Interviewer: A tryptophan sits among phenylalanines and aspartates at this site on our target, a Bacteroidota co-chaperone DjlA N-terminal domain-containing protein.

The target sequence is: MGLFDKVFKSAPSGDEKFTQQESFAAVALAVAGADGSVSTQEWNSIVTYIRRLRIYDNFSGPAFDKLFDKLFSKLKKEGPGALVDAAKDGLGDDLKMTAFACAVDIALADGVLEDDEKDIINQLAEALAVDEKTAISIIEVMIIKNKC

The starting 93-residue minibinder is: GSSLKALKRLAKELRKKAKKSNGNFTFFMYLLSVLEDVVDSDVDDDDVDEVYDLLVDVAKEYVELRNDEDVGDDLEYFLFQLRKLLEKKKAAQ

Predicted complex (target, then binder):
């Protein structure tokens, strides 16, 4: 039995769990950045949701800016799937369908649903445990909403 | 001319925004949206080029103001996206 195994076994990784605010924003950014770039239309949709959602009611401008610097750094270094993985553990069950619905809406913001966005939406439905019937209903409604 | 006057007003507003900004990503997304609005308007190519050059200058000035570890990489991403948007407009002509 090695003494050094006991000394080094519990060193924390340094990664902390995402908050609900970080998790929702991570889902949104993962979808918007699925192809490696974030369009201004998708960004405007993210901002609109943050202004509307109650989980951000006490969120300051500096906190918002710092949040997206953190998430954009993770997107660049690890890709959009890493944002989805980080977000799934930080969202309460009561917000998982909300996050999925908002993500689909954001993906449709520029009028084109690319294959990379479809892949992330499928991954997100699985990660957030959104059943197929509910996921299809949400997608159909968001297509109707974004027809203009 | 009136386009020089409009460009000077824009430059003043962009630099004011840069000084008040609290995040690199959100500021660079704001600059990108400014170019997209100009590209989508009926402004001529010379005016689009002038706005593009101004946005590059403002972005570089912003990096000097921030003096943080990550802003240089974010600048590189932004400049790439800004050039892509300009090239997209010129290809559509």
């Amino acid at each position: 039995m090695g003494l050094f195994d006991k000394v080094f076994k519990s060193a924390p990784s340094g990664d902390e769990k995402f908050t609900q605010q970080e998790s929702f924003a991570a889902v949104a950014l993962a979808v918007a950045g699925a192809d490696g770039s974030v369009s201004t239309q998708e960004w405007n949709s993210i901002v609109t949701y943050i202004r509307r959602l109650r989980i951000y009611d006490n969120f300051s401008g500096p906190a918002f800016d710092k949040l997206f610097d953190k998430l954009f750094s993770k997107l660049k270094k690890e890709g959009p799937g890493a944002l989805v993985d980080a977000a799934k553990d930080g969202l309460g069950d009561d917000l998982k369908m909300t996050a999925f619905a908002c993500a689909v809406d954001i993906a449709l913001a520029d009028g084109v649903l690319e294959d990379d966005e479809k892949d992330i939406i499928n991954q997100l439905a699985e990660a957030l445990a959104v059943d197929e019937k509910t996921a299809i209903s949400i997608i159909e409604v968001m297509i109707i909403k974004n027809k203009c | 001319g009136s386009s020089l006057k409009a460009l000077k007003r824009l430059a003043k507003e962009l630099r004011k925004k840069a000084k008040k900004s609290n995040g690199n990503f959100t500021f660079f997304m704001y600059l990108l949206s400014v170019l997209e609005d100009v590209v989508d308007s009926d402004v001529d190519d010379d005016d689009v080029d002038e706005v593009y050059d101004l946005l590059v200058d403002v972005a570089k000035e912003y990096v000097e103001l921030r003096n943080d570890e990550d802003v240089g990489d974010d600048l590189e991403y932004f400049l790439f996206q800004l050039r892509k948007l300009l090239e997209k407009k010129k290809a559509a002509q």

How do they meet?

Designer: Binder helix 2 sets F25, T26 and M29 against target W43, while the backbone of residues 22 to 25 hydrogen-bonds to target D65 and D69. Helix 4 covers target F72. All structures and binding effects here are computed predictions, not laboratory measurements. Each trial mutates the reference, the best binder so far.

Interviewer: Do T to M at position 26 and D to L at 70 strengthen binding?

Designer: No, predicted binding gets weaker. Methionine reaches target F68 but gives up threonine's hydrogen bond to target D65, possibly a poor trade. Binder position 70 makes no lasting contact either way.

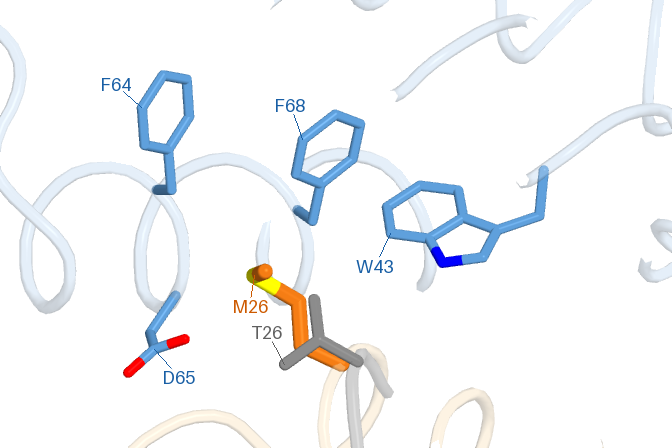
T to M at 26 near target W43 and D65, with the old side chain gray, the new orange and target residues blue. The close-ups each come from a single predicted structure, whose polar contacts are dashed; some don't hold up in repeat predictions, and the text doesn't count them.

Interviewer: Is binding lost with N to K at position 22, T to W at 26 and M to Y at 29?

Designer: Yes, modelled binding declines sharply, and the binder has no reliable placement. Two new rings may crowd target W43, where threonine and methionine fit.

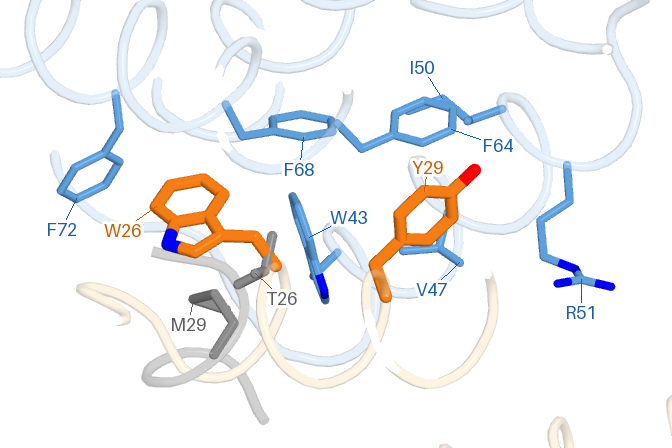
T to W at 26 and M to Y at 29, near target W43.

Interviewer: Is binding preserved with F to K at position 25 and D to Q at 74?

Designer: No, it's predicted to be greatly reduced, with the docking uncertain. Lysine probably suits target W43, F68 and F72 poorly, and glutamine cannot keep the salt bridge to target K76.

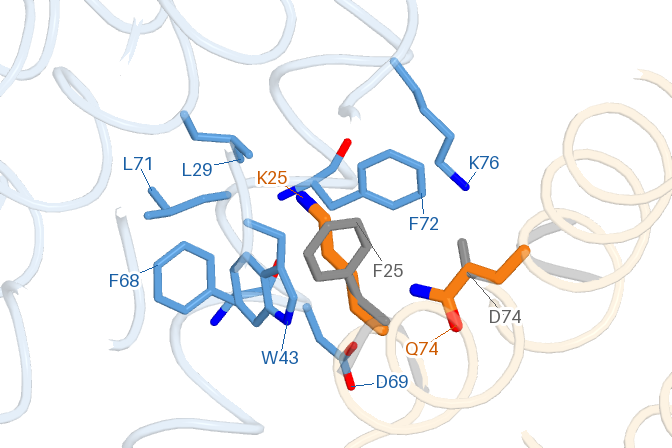
F to K at 25 and D to Q at 74, overlaid on the reference pose near target F72 and K76.

Interviewer: Will N to T at position 22, N to S at 24 and Y to F at 77 let the binder engage more strongly?

Designer: No, about as strongly in the prediction, so the reference stays. Binder T22 adds a hydrogen bond to target D65, and S24 keeps the backbone bond to target D69. Binder F77 loses tyrosine's bond to the target V38 backbone, but binder Q81 supplies one.

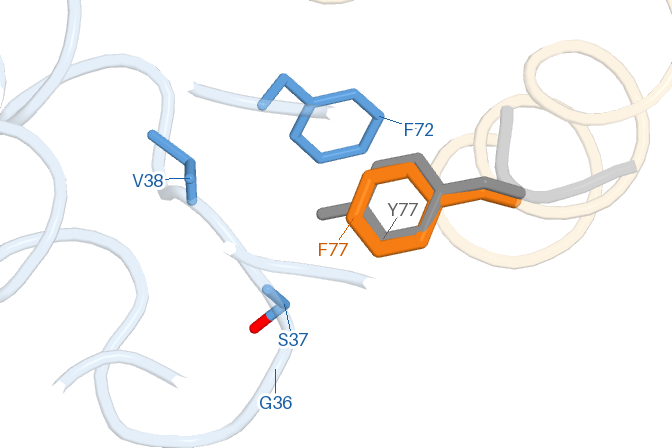
Y to F at 77, near target V38 and F72.

Interviewer: Do F to L at position 25, T to S at 26 and M to T at 29 strengthen binding?

Designer: No, computed binding gets much weaker, and no trustworthy complex emerges. All three side chains shrink, plausibly leaving target W43 poorly covered.

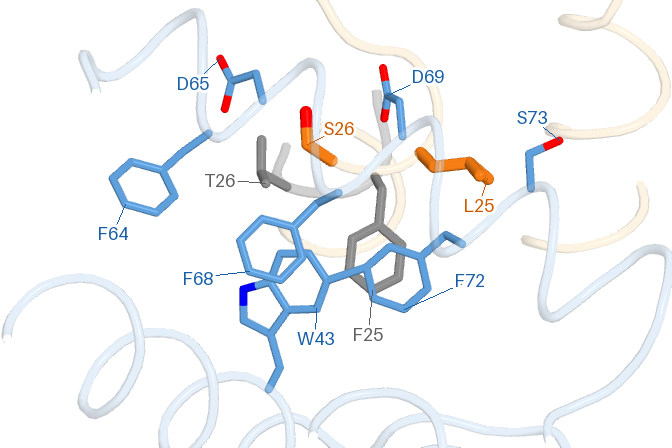
F to L at 25 and T to S at 26, near target W43.

Interviewer: Is binding lost with D to I at position 74 and Y to F at 77?

Designer: Yes, expected binding falls steeply, leaving the arrangement unclear. Binder F77 is tolerated earlier, so suspicion falls on isoleucine, which cannot pair with target K76.

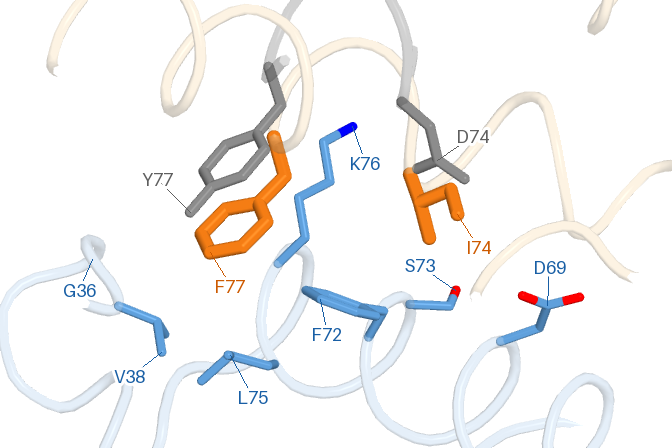
D to I at 74 and Y to F at 77, near target F72 and K76.

Interviewer: Is binding preserved with N to R at position 22, T to R at 26 and D to W at 74?

Designer: No, predicted binding is much reduced. Binder R26 forms a salt bridge with target D65 but abandons target W43 and F64. The bridge to target K76 and binder G23's backbone bond also disappear, and the new contacts apparently cannot compensate.

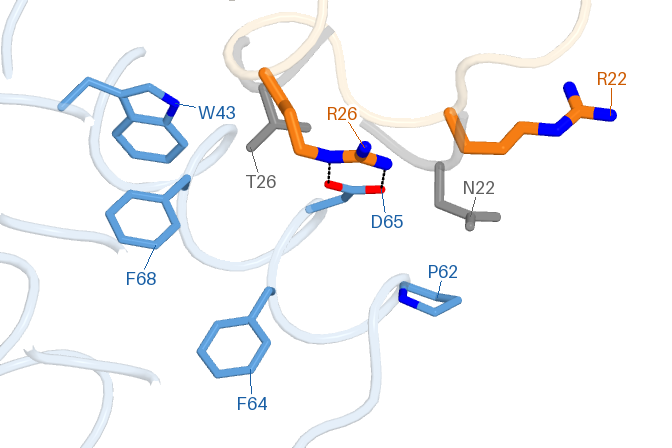
N to R at 22 and T to R at 26, near target D65.

Interviewer: Will N to I at position 22, G to Y at 23 and F to M at 25 tighten engagement?

Designer: No, modelled engagement is far weaker, with no dependable pose. Glycine may let the loop approach target D65, and methionine lacks the ring that meets the target's aromatics.

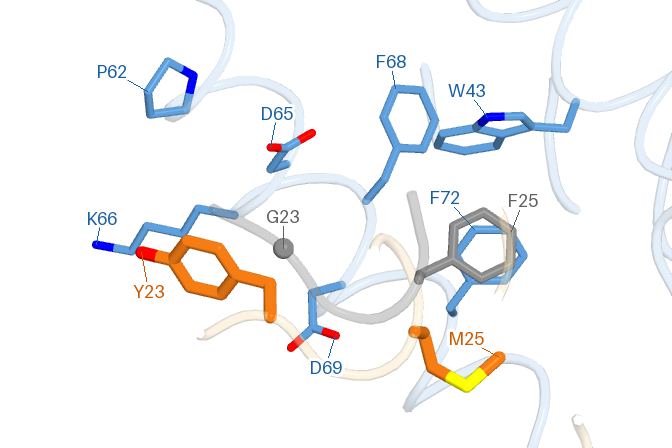
G to Y at 23 and F to M at 25, near target D65 and F68.

Interviewer: Do N to Y at position 24, L to F at 32 and S to D at 33 strengthen binding?

Designer: No, predicted binding weakens greatly, and the new contacts are uncertain. Binder L32 and S33 rest against target T40, where bulk or charge may fit badly.

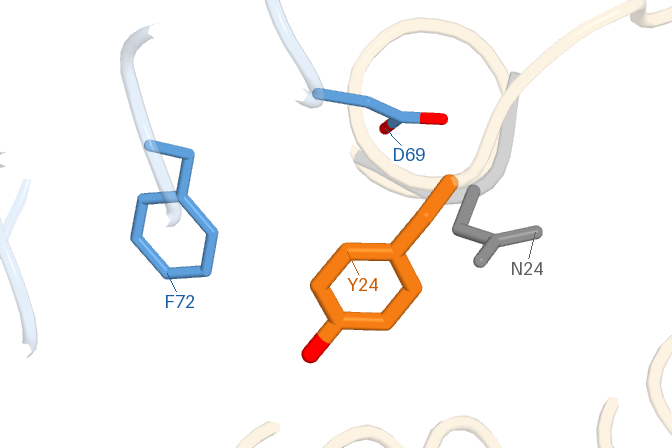
N to Y at 24, overlaid on the reference pose near target D69 and F72.

Interviewer: Is binding lost with T to A at position 26, E to D at 36 and D to A at 74?

Designer: Yes, computed binding declines. Binder D36 still holds target T40, but the alanines only graze the target, losing polar links to its D65 and K76. New salt bridges elsewhere may soften the loss.

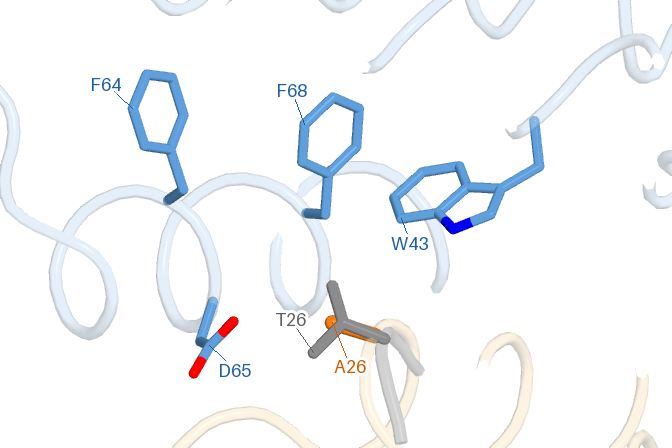
T to A at 26, near target W43 and D65.

Interviewer: Is binding preserved with S to T at position 33 and Y to F at 77?

Designer: Preserved and improved, by prediction, so both mutations enter the reference. Binder T33 stays against target T40. Binder F77 lies against target S37 and F72, while binder Q81 again takes over the bond to target V38. Neither mutation is tested alone, so the credit stays with the pair.

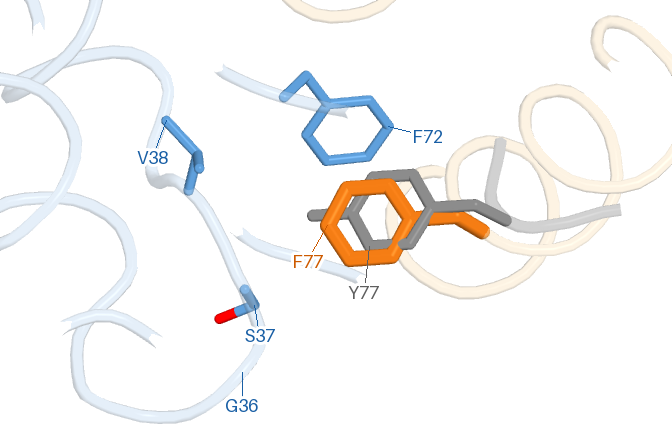
Y to F at 77, near target S37 and F72.

Interviewer: Will E to Q at position 36 and F to M at 78 let it engage more strongly?

Designer: No, far less strongly in the model, without a credible placement. Binder E36 hydrogen-bonds to target T40 and Q41, perhaps better than an amide could. Binder F78 only brushes target F72, but might support the binder's fold.

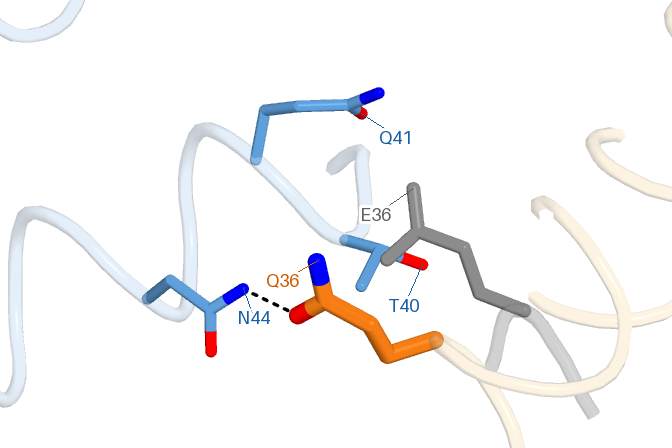
E to Q at 36, near target T40 and Q41.

Interviewer: Do T to Y at position 26 and D to L at 73 strengthen binding?

Designer: No, expected binding gets far weaker, and the pose is unresolved. Binder D73 hardly meets the target, so tyrosine crowding target W43 and F64 seems the likelier cause.

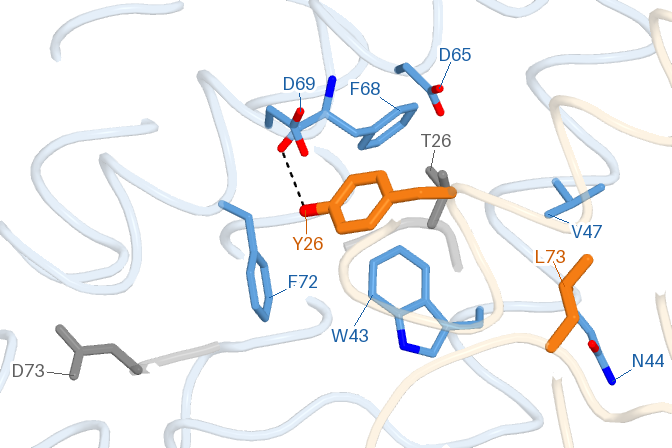
T to Y at 26 and D to L at 73, near target W43 and F72.

Interviewer: Is binding lost with S to N at position 21 and F to Y at 25?

Designer: Yes, predicted binding drops heavily. Binder position 21 stays peripheral, while Y25 leaves target W43 and F68 and leans on target D69. That greasy recess may reject a hydroxyl.

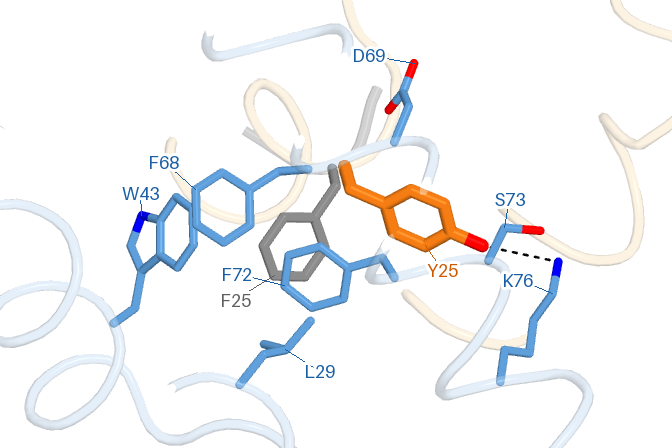
F to Y at 25, near target W43, F68 and D69.

Interviewer: Is binding preserved with S to K at position 21 and L to D at 85?

Designer: No, modelled binding is severely reduced, with no convincing complex. Neither original residue grips the target, so the contacts don't explain this.

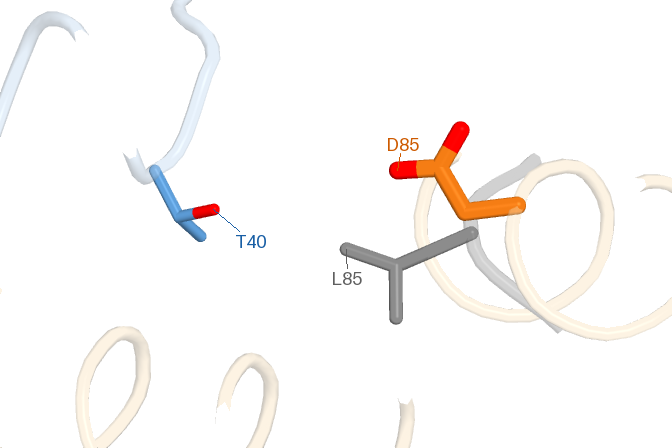
L to D at 85, overlaid on the reference pose near target T40.

Interviewer: Will G to N at position 23, D to L at 70 and F to E at 77 tighten engagement?

Designer: No, computed engagement is much weaker, and the placement is doubtful. Glutamate puts charge where a ring meets target F72, and losing glycine may distort the binder's loop.

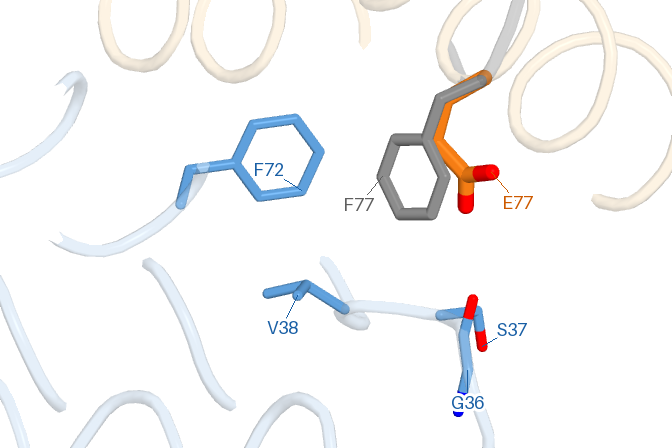
F to E at 77, overlaid on the reference pose near target S37 and F72.

Interviewer: Do F to I at position 25, E to D at 36 and L to I at 85 strengthen binding?

Designer: No, predicted binding gets far weaker. Binder D36 retains target T40, which binder I85 merely skims. Binder I25 misses target W43 and F68, suggesting that being hydrophobic is not enough without phenylalanine's shape.

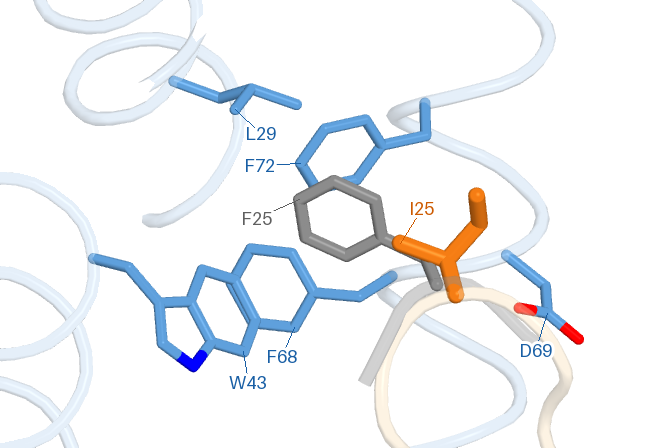
F to I at 25, near target W43, F68 and F72.

Interviewer: Is binding lost with N to T at position 22, E to D at 36 and D to E at 73?

Designer: No, the prediction is a gain, and this becomes the reference. Binder T22 adds a side-chain hydrogen bond to target D65, and the longer E73 reaches target K76 for a salt bridge. Binder D36 keeps target T40 but releases Q41. The added polar links plausibly help, though none is isolated.

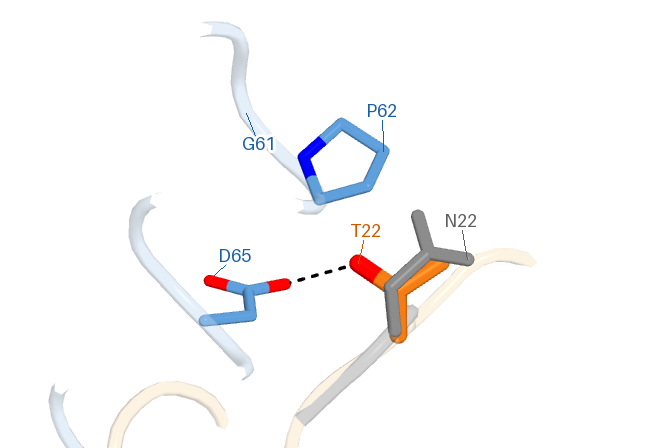
N to T at 22, near target P62 and D65.

Interviewer: Which design is best overall?

Designer: That one, carrying T22, T33, D36, E73 and F77. It is predicted to bind far better than the start, with moderate confidence in the interface.

Its sequence is: GSSLKALKRLAKELRKKAKKSTGNFTFFMYLLTVLDDVVDSDVDDDDVDEVYDLLVDVAKEYVELRNDEDVGEDLEFFLFQLRKLLEKKKAAQ

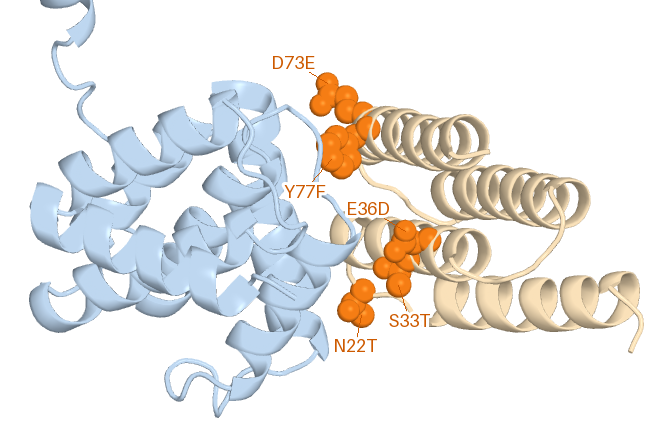
The final complex, target pale blue and binder pale orange, with side chains changed from the start as orange spheres.

Interviewer: What does this target want from a binder?

Designer: The predictions favor binder F25 against target W43, F68 and F72, with flexible M29 alongside and compact T26 both packing and bonding to target D65. They favor T22 and G23 in the loop leading into helix 2, where the backbone meets target D65 and D69.

Around that core, they favor acids at binder 73 and 74 for target K76, an acid at 36 for target T40, and F77 with Q81 beside the target's loop. Variants with bulky or undersized residues at binder 26, any tested replacement of F25, or charge at 77 all fare worse. Those mutations look best avoided, although each comes bundled with others.